# Fitting a nanobody to a GCN5 acetyltransferase

The target is a GCN5 N-acetyltransferase from Paenibacillaceae bacteria. The site spans a helix, several strands and neighbouring loops, mixing charged and aromatic side chains.

Target sequence: MNKGIIIQSPKLDLRTTEERDLTFVMEIENDPDNRPFIGQWTAEQHRAALTEEDVLHAIISDKQGEPAGYMIVTGLADANKSVCIKRITLKQKGRGYGTEAMRLIVQWILKHTEAHRIWLDVKVGNHRARRVYEAVGFVHEGILRDCFFNGEQFESLSVMSILRPEYKG

Starting nanobody: EVQLVESGGGLVQAGGSLGLSCSASGLIFGLYDFGWYRQAPGKQREFVARISSSGIIAYADTVKGRFTISRDNAKNTVYLQMNSLKPEDTAVYYCSSDFNAHANYWGQGTLVTVSS

Predicted starting complex, target first:
């Protein structure tokens, strides 16, 4: 068993992020194709997440070992057993890797934690991501209206979740 | 406009205590995670403590047992109580905020000097 792999499929591995991966994480986080959809952490914030017990920071990699994206999961120590998929960011879009990685992380959370609820938020205008989450089985809960200012306009977030009894696979 | 303003820095003797505050405005405080980072002269900024919007707390190993982070949502304020201070704790301390990885902000910092 290779170090750091937490779960895998025929197409992808999820593995824990290491210090050496932070260059890749910063690169794709700041890529113009991703910046409109995600916030910007500093390298220090990403580094802090690597050692927090409540946080999983993971690399999405292909079977050749090439990094394809990253994920951040929080709330692993949450007393309400409510785990957040805080971020998923991919190097390339439209390859089905987003759906596959989401299925893997949901499976990992439900098999390796006591989580009852997995939730996320997503910009209401991010229709591609919302369709991915629906296909995985996430259910719409509501909208955080105009919940932050992006420097040009106020943005709203759709909150979605999946419950342990709802998971079929 | 989002603003984070740190206060409470100053000169303190080794072994002493100091309390820092970070006042946040221009945001819905209860939705944000907050943290403290510090930067000593000539060093990289490093993580000190974090408190999530749901109250989950993390500390750097170098401060565990000596520092306590807390938040008062009614006052829109984050605190860092620093006890058993050492000269190695001398740094500029920065407040940070994060809205579930969608937006983050930094304060301008407050200087803490620990002398022997």
């Amino acid at each position: 068993m290779n170090k750091g792999i937490i779960i895998q499929s025929p197409k992808l591995d999820l593995r824990t992020t290491e210090e050496r991966d932070l260059t890749f994480v910063m690169e794709i986080e700041n890529d113009p194709d991703n910046r409109p959809f995600i916030g910007q952490w500093t390298a220090e914030q990403h580094r802090a997440a690597l050692t927090e017990e409540d946080v999983l920071h993971a690399i999405i990699s292909d079977k050749q070992g090439e990094p394809a994206g990253y994920m951040i999961v929080t709330g692993l120590a949450d007393a309400n057993k409510s785990v957040c998929i805080k971020r998923i960011t991919l190097k390339q879009k439209g390859r089905g890797y987003g759906t596959e990685a989401m299925r893997l992380i949901v499976q990992w959370i439900l098999k390796h934690t006591e989580a009852h609820r997995i939730w996320l938020d997503v910009k209401v205008g991010n229709h591609r991501a919302r369709r991915v989450y629906e296909a995985v089985g996430f259910v719409h809960e509501g909208i955080l209206r105009d919940c932050f200012f992006n420097g040009e306009q106020f943005e709203s977030l759709s909150v979605m979740s999946i419950l342990r009894p709802e998971y079929k696979g | 406009e989002v603003q984070l303003v740190e206060s409470g820095g100053g000169l303190v003797q080794a072994g002493g205590s100091l309390g820092l505050s970070c006042s946040a405005s221009g945001l819905i405080f209860g939705l944000y995670d907050f943290g403290w980072y510090r930067q000593a002269p000539g060093k990289q900024r490093e993580f000190v403590a974090r408190i999530s919007s749901s109250g989950i707390i993390a500390y750097a190993d170098t401060v565990k047992g000596r520092f306590t982070i807390s938040r008062d949502n009614a006052k829109n304020t984050v605190y860092l109580q620093m006890n058993s201070l050492k000269p190695e704790d001398t740094a500029v301390y920065y407040c940070s905020s994060d809205f579930n990885a969608h937006a983050n902000y930094w304060g301008q910092g407050t200087l803490v000097t620990v002398s022997s």

Every structure and binding outcome here is computed, not measured. Each trial alters the current lead, meaning the best design so far. Changes always belong to the binder, and numbering runs sequentially along each chain, with no antibody scheme.

## CDR3 and the target's strands

Trial 1 is A58S+N100R+H102Y. In the CDR2 loop, Ala58 rests against target Glu52. In CDR3, Asn100 and His102 hydrogen-bond to target Asp121. Are these changes expected to enhance or reduce affinity?

Prediction: Expected to enhance it, making this the current lead. Ser58 hydrogen-bonds to target Glu52, Arg100 forms a salt bridge with target Asp121, and Tyr102 bonds to that aspartate's backbone. Better polar pairing probably helps, though the credit cannot be divided.

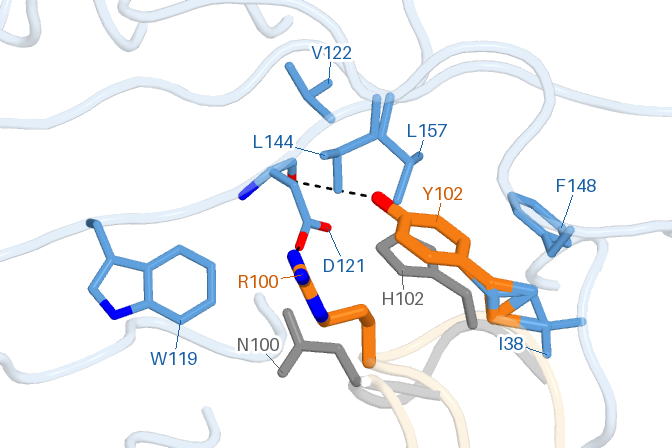
H102Y+N100R near target Trp119, Asp121 and Phe148, with old side chains gray, new ones orange and target residues blue. Throughout, dashed lines are the polar contacts of just the one model drawn; the description keeps to bonds found in a majority of the models.

Trial 2 is R100K+Y102I+N104Y. Arg100 and Tyr102 engage target Asp121, while Asn104 bonds to the backbone of target Gln40. Should this variant be considered a downgrade?

Prediction: Yes, a severe one, with no reliable bound arrangement. Lysine keeps the charge but lacks arginine's broad hydrogen-bonding group, and isoleucine has neither ring nor hydroxyl. Either difference could matter.

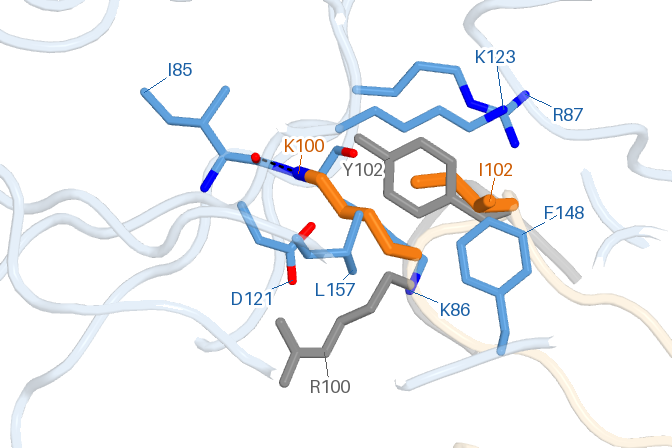
Y102I+R100K near target Lys86, Asp121 and Phe148.

Trial 3 is S58D+Y102F+A103M. Ser58 bonds to target Glu52, Tyr102 bonds to the target's backbone, and Ala103 grazes target Gly39. Does binding survive intact?

Prediction: No, it weakens sharply, and no convincing complex emerges. Asp58 may repel target Glu52, while phenylalanine lacks tyrosine's hydrogen-bonding hydroxyl.

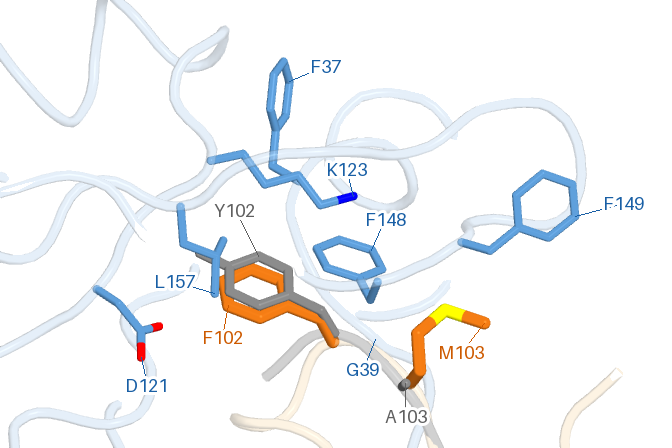
Y102F+A103M near target Gly39, Asp121 and Phe148.

Trial 4 is F99Y+Y102H+A103G. Phe99 and Tyr102 share target Phe148 and Leu157, with Phe99 also touching target Cys147; Ala103 makes little contact. Would you keep this variant or drop it?

Prediction: Drop it; binding suffers badly. Tyr99 retains only target Leu157, while His102 keeps much the same neighbours. An added hydroxyl at 99 may suit this nonpolar patch poorly, and glycine may loosen the loop.

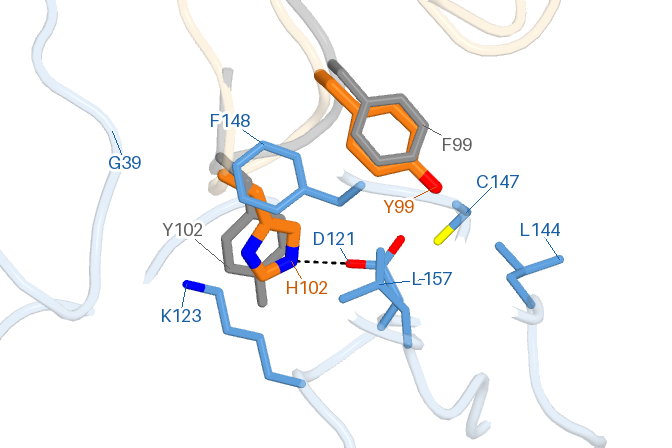
Y102H+F99Y near target Cys147, Phe148 and Leu157.

Trial 5 is R100N+A101S+Y102H. Arg100 and Tyr102 hold target Asp121, and Ala101 leans on target Arg87. True or false: this makes a weaker binder.

Prediction: True, it becomes weaker. Ser101 hydrogen-bonds to target Gly39, Lys86 and Arg87, but the salt bridge to target Asp121 disappears. Extra hydrogen bonds may not compensate, since polar groups must give up water to form them.

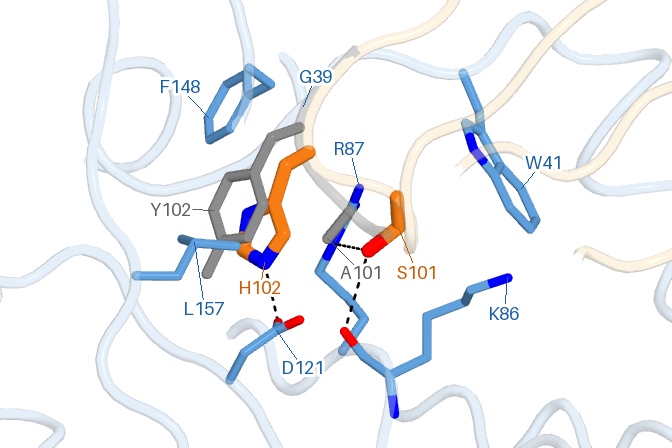
Y102H+A101S near target Gly39, Arg87 and Asp121.

## CDR2 and CDR3 across the site

Trial 6 is S54D+A103V. Ser54 only brushes target Asp78, as Ala103 does target Gly39. What happens to complex formation?

Prediction: It is disfavoured. Val103 reaches target Phe148, but the binder's new Asp54 sits near target Asp78, and Arg100 loses its backbone hydrogen bond to target Lys86. Repulsion between the acids is a plausible cost.

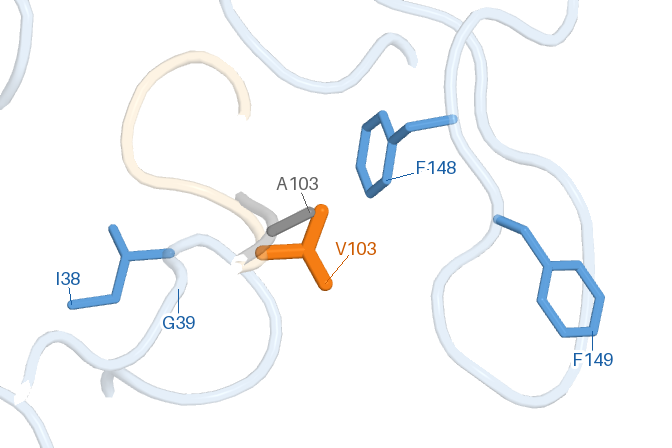
A103V near target Gly39 and Phe148.

Trial 7 is S54R+S58G+Y102W. Ser54 lies near target Asp78, Ser58 bonds to target Glu52, and Tyr102 sits against target Phe148. Should we expect affinity to rise or fall?

Prediction: Expected to fall. Arg54 forms a salt bridge with target Asp78 and Trp102 makes broad contact, but Gly58 lets go of target Glu52. That loss, or tryptophan's bulk, may outweigh the gains.

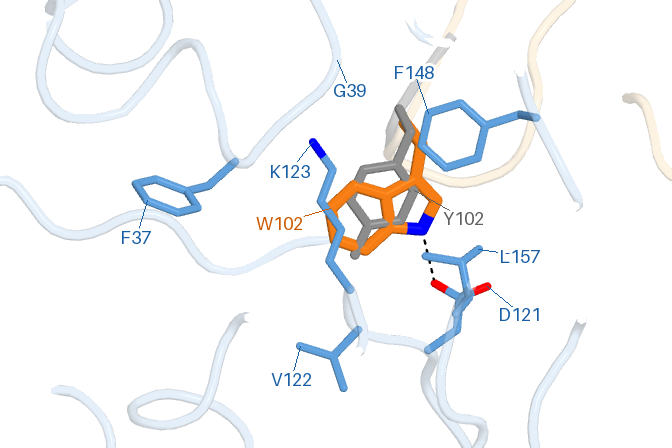
Y102W near target Phe37, Asp121 and Phe148.

Trial 8 is S58R+D98N+F99Y. Ser58 meets target Glu52, Asp98 bonds to target Trp41 and pairs with target Lys86, and Phe99 covers the nonpolar patch. Is this a downgrade from the current lead?

Prediction: Yes, a large one. Arg58 reaches target Thr51, but Asn98 scarcely meets the aspartate's partners, and Tyr99 loses target Leu157. Removing the charge at 98 is a likely contributor.

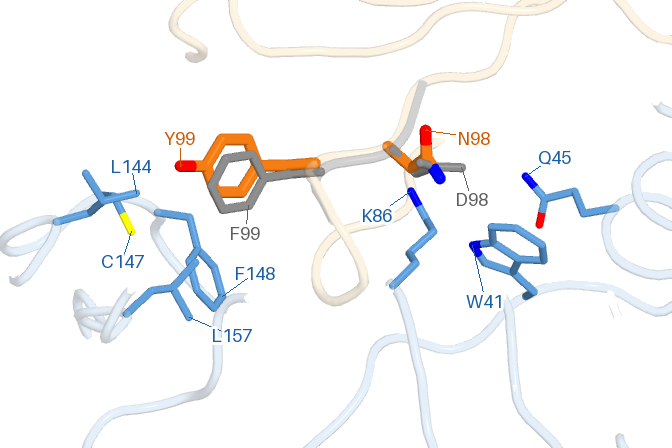
F99Y+D98N near target Trp41, Lys86 and Phe148.

Trial 9 is S53F+I56R. Ser53 has no steady partner, while Ile56 lies against target Asp54 and Asp78. Does binding come through intact?

Prediction: Yes, and it improves, so both changes join the current lead. Phe53 settles against target Trp119, and Arg56 forms salt bridges with those aspartates. Aromatic packing and a positive charge facing acids could each explain the gain.

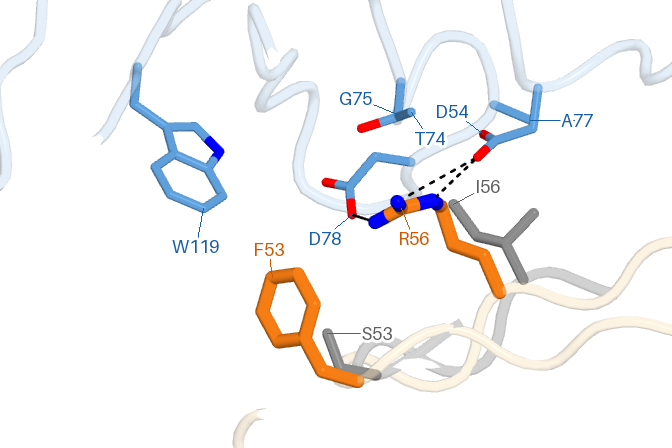
I56R+S53F near target Asp54, Asp78 and Trp119.

Trial 10 is S58N+R100V. Ser58 bonds to target Glu52, and Arg100 pairs with target Asp121. Is this one to keep or drop?

Prediction: Drop it; binding suffers greatly, and the nanobody cannot be placed with confidence. Short, uncharged valine cannot replace arginine's salt bridge, although Asn58 may share the blame.

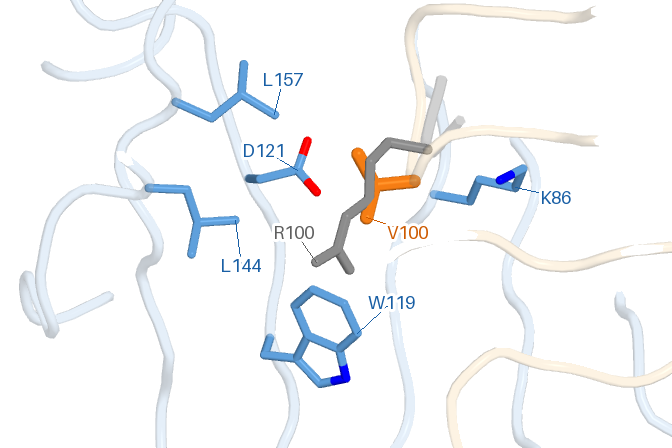
R100V near target Lys86, Trp119 and Asp121.

## CDR1 and its neighbouring loops

Trial 11 is G30S+I57T. Neither Gly30 in CDR1 nor Ile57 in CDR2 touches the target consistently. True or false: these changes weaken binding.

Prediction: False; binding barely shifts, and the current lead stays. Ser30 and Thr57 also lack steady partners, which probably explains the tolerance.

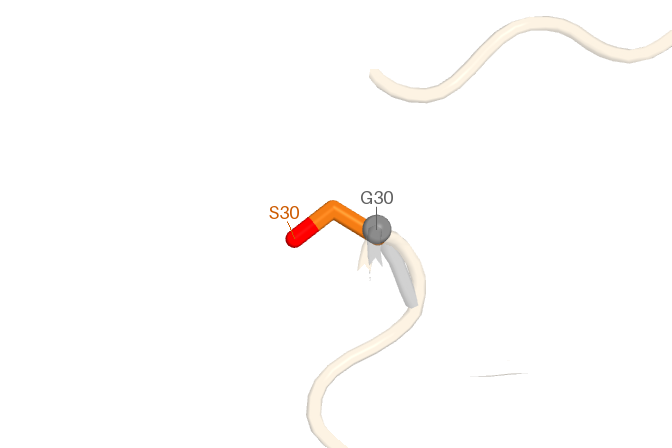
G30S, with no target residue close enough to draw.

Trial 12 is D33H+Y102R. Asp33 in CDR1 only grazes target Lys86 in the current lead, while Tyr102 nestles among target Phe37, Lys123, Phe148 and Leu157. How does complex formation respond?

Prediction: It is strongly disfavoured, leaving no dependable structure to inspect. Arginine may fit poorly among nonpolar groups and a lysine, and His33 removes a negative charge near target Lys86.

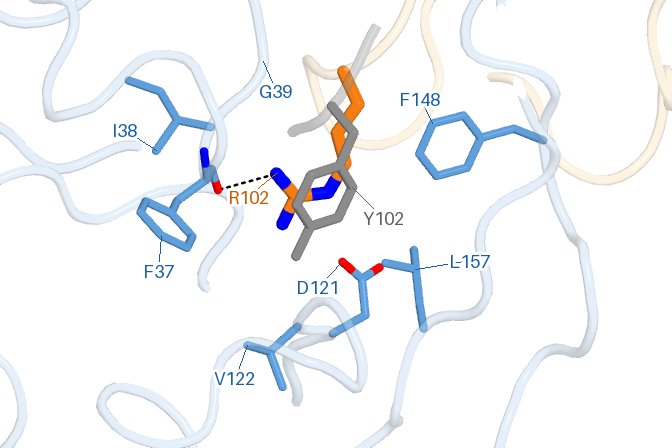
Y102R near target Phe37, Phe148 and Leu157.

## Around target Arg87, Phe148 and Asp78

Trial 13 is S58N+F99M+A101W. Ser58 bonds to target Glu52, and Phe99 covers the nonpolar patch. Ala101 touches target Arg87 and shares a backbone hydrogen bond with target Gly39. Is the combination likely to enhance or reduce affinity?

Prediction: Expected to reduce it greatly. Met99 keeps the patch, but the hydrogen bonds to target Glu52 and Gly39 go. Trp101 adds contacts with target Trp41, Ile72 and Lys86, yet its bulk may displace the loop.

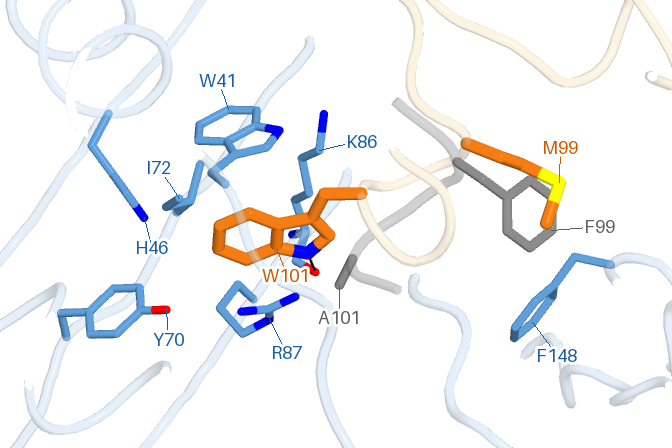
A101W+F99M near target Trp41, Arg87 and Phe148.

Trial 14 is S54N+I57T+F99L. Ser54 skims target Asp78, Ile57 has no steady partner, and Phe99 touches target Cys147, Phe148 and Leu157. Should this count as a downgrade?

Prediction: No, an upgrade, and it becomes the current lead. Asn54 hydrogen-bonds to target Asp78. Leu99 keeps only target Phe148 and Asp98 loses its hydrogen bond to target Trp41, but Arg100 now presses against target Cys84 and Lys86. The new bond or a resettled CDR3 may be responsible; I57T seems less likely, given trial 11.

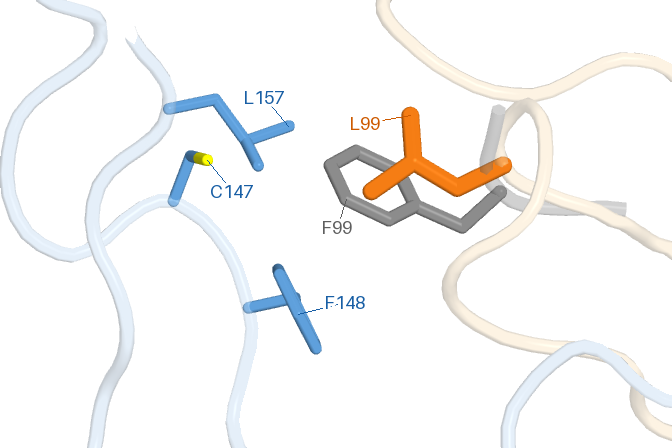
F99L near target Cys147, Phe148 and Leu157.

Trial 15 is S96R+L99I+R100Y. In CDR3, Ser96 brushes target Gln45, Leu99 touches target Phe148, and Arg100 pairs with target Asp121. Does binding survive these changes intact?

Prediction: No, it weakens drastically, with no trustworthy binding geometry. Losing the salt bridge is one plausible cause, and crowding from the much longer Arg96 is another.

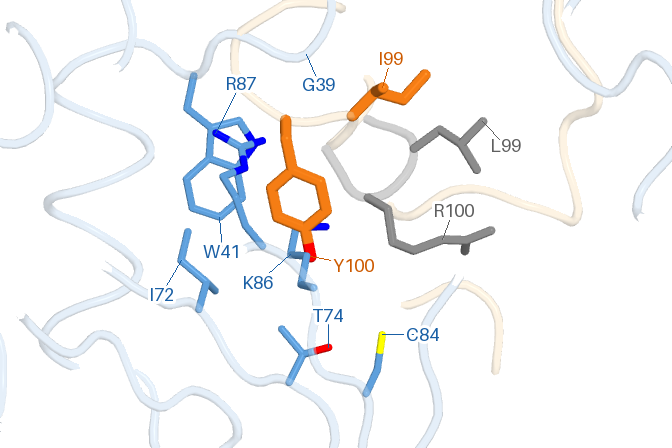
R100Y+L99I laid onto the earlier design's pose, near target Cys84, Lys86 and Arg87.

Trial 16 is R50N+R100F+A101T. Arg50 in CDR2 forms a salt bridge with target Glu52, as Arg100 does with target Asp121; Ala101 touches target Arg87. Would you keep it or drop it?

Prediction: Drop it; binding suffers heavily, and no clear complex is found. Both acids lose their positive partners, which probably undermines CDR2 and CDR3 together.

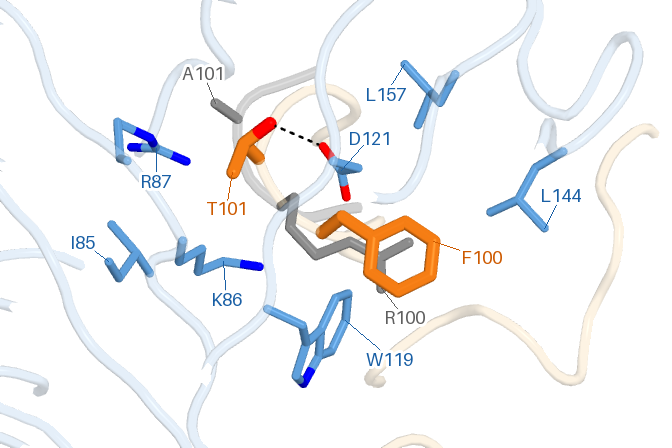
R100F+A101T near target Arg87, Trp119 and Asp121.

Trial 17 is N54S+R100N. Asn54 bonds to target Asp78, while Arg100 lies against target Cys84, Lys86, Trp119 and Asp121. True or false: restoring these starting residues weakens binding.

Prediction: True, it weakens. Ser54 hardly reaches target Asp78, and Asn100 hydrogen-bonds to target Lys86 and Asp121 without a salt bridge. Asparagine appears to be only a partial substitute at 100.

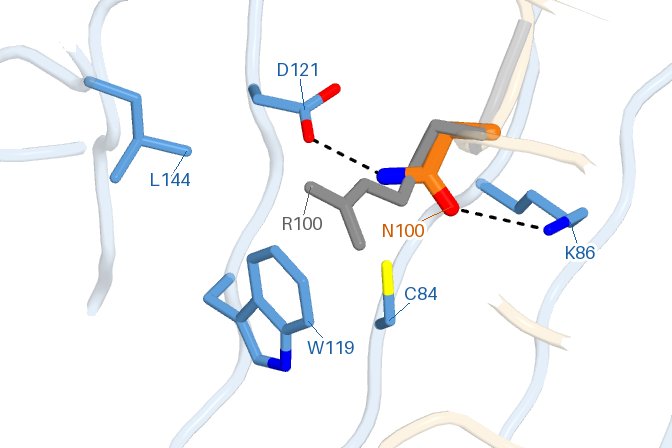
R100N near target Lys86, Trp119 and Asp121.

Trial 18 is R56N+A101W. Arg56 bridges target Asp54 and Asp78, and Ala101 rests on target Arg87. What is the effect on complex formation?

Prediction: It is strongly disfavoured. Asn56 hydrogen-bonds to target Asp78 but forms no salt bridges, while Trp101 meets target Arg87 and Ile88. Lost charge and added bulk may both contribute.

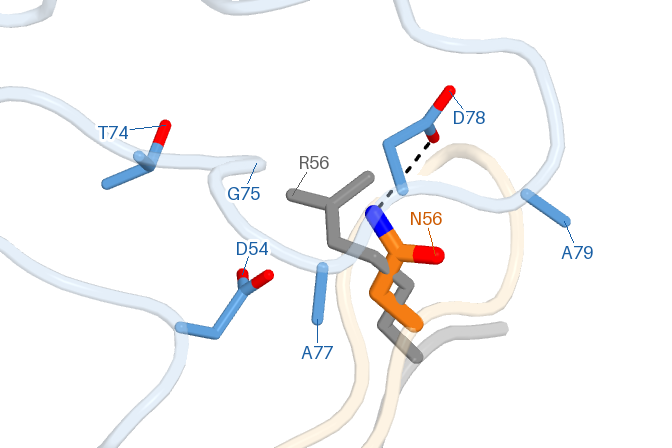
R56N near target Asp54, Gly75 and Asp78.

## The whole interface

The best design comes from trial 14 and carries S53F+S54N+I56R+I57T+A58S+F99L+N100R+H102Y. It is predicted to bind far better than the start, with a confidently modelled interface.

Final nanobody: EVQLVESGGGLVQAGGSLGLSCSASGLIFGLYDFGWYRQAPGKQREFVARISFNGRTSYADTVKGRFTISRDNAKNTVYLQMNSLKPEDTAVYYCSSDLRAYANYWGQGTLVTVSS

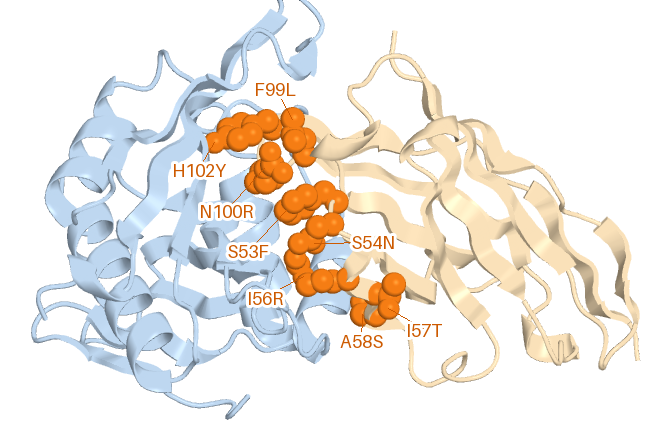
The final complex, with the target pale blue, the binder pale orange and side chains that differ from the start as orange spheres.

Every trial combines changes, so lessons about single positions are inferences. In CDR3, the predictions favour Asp98 facing target Lys86, Arg100 facing target Asp121, and Tyr102, whose ring meets target Phe148 and Leu157 while it hydrogen-bonds to the target's backbone. They also favour nonpolar leucine or phenylalanine at 99 and small alanines at 101 and 103.

In CDR2, they favour positive or hydrogen-bonding partners for the target's acids: Arg50 and Ser58 for target Glu52, Asn54 for target Asp78, and Arg56 for target Asp54 and Asp78. Aromatic Phe53 adds packing against target Trp119. The binder's framework residues Tyr37, Arg45, Phe47 and Trp106, never varied here, lie along the target's helix.

The predictions argue against removing the salt bridges, placing acids at binder positions 54 or 58, or using tyrosine at 99 or tryptophan at 101. Overall, they favour matching charge and size over simply adding contacts.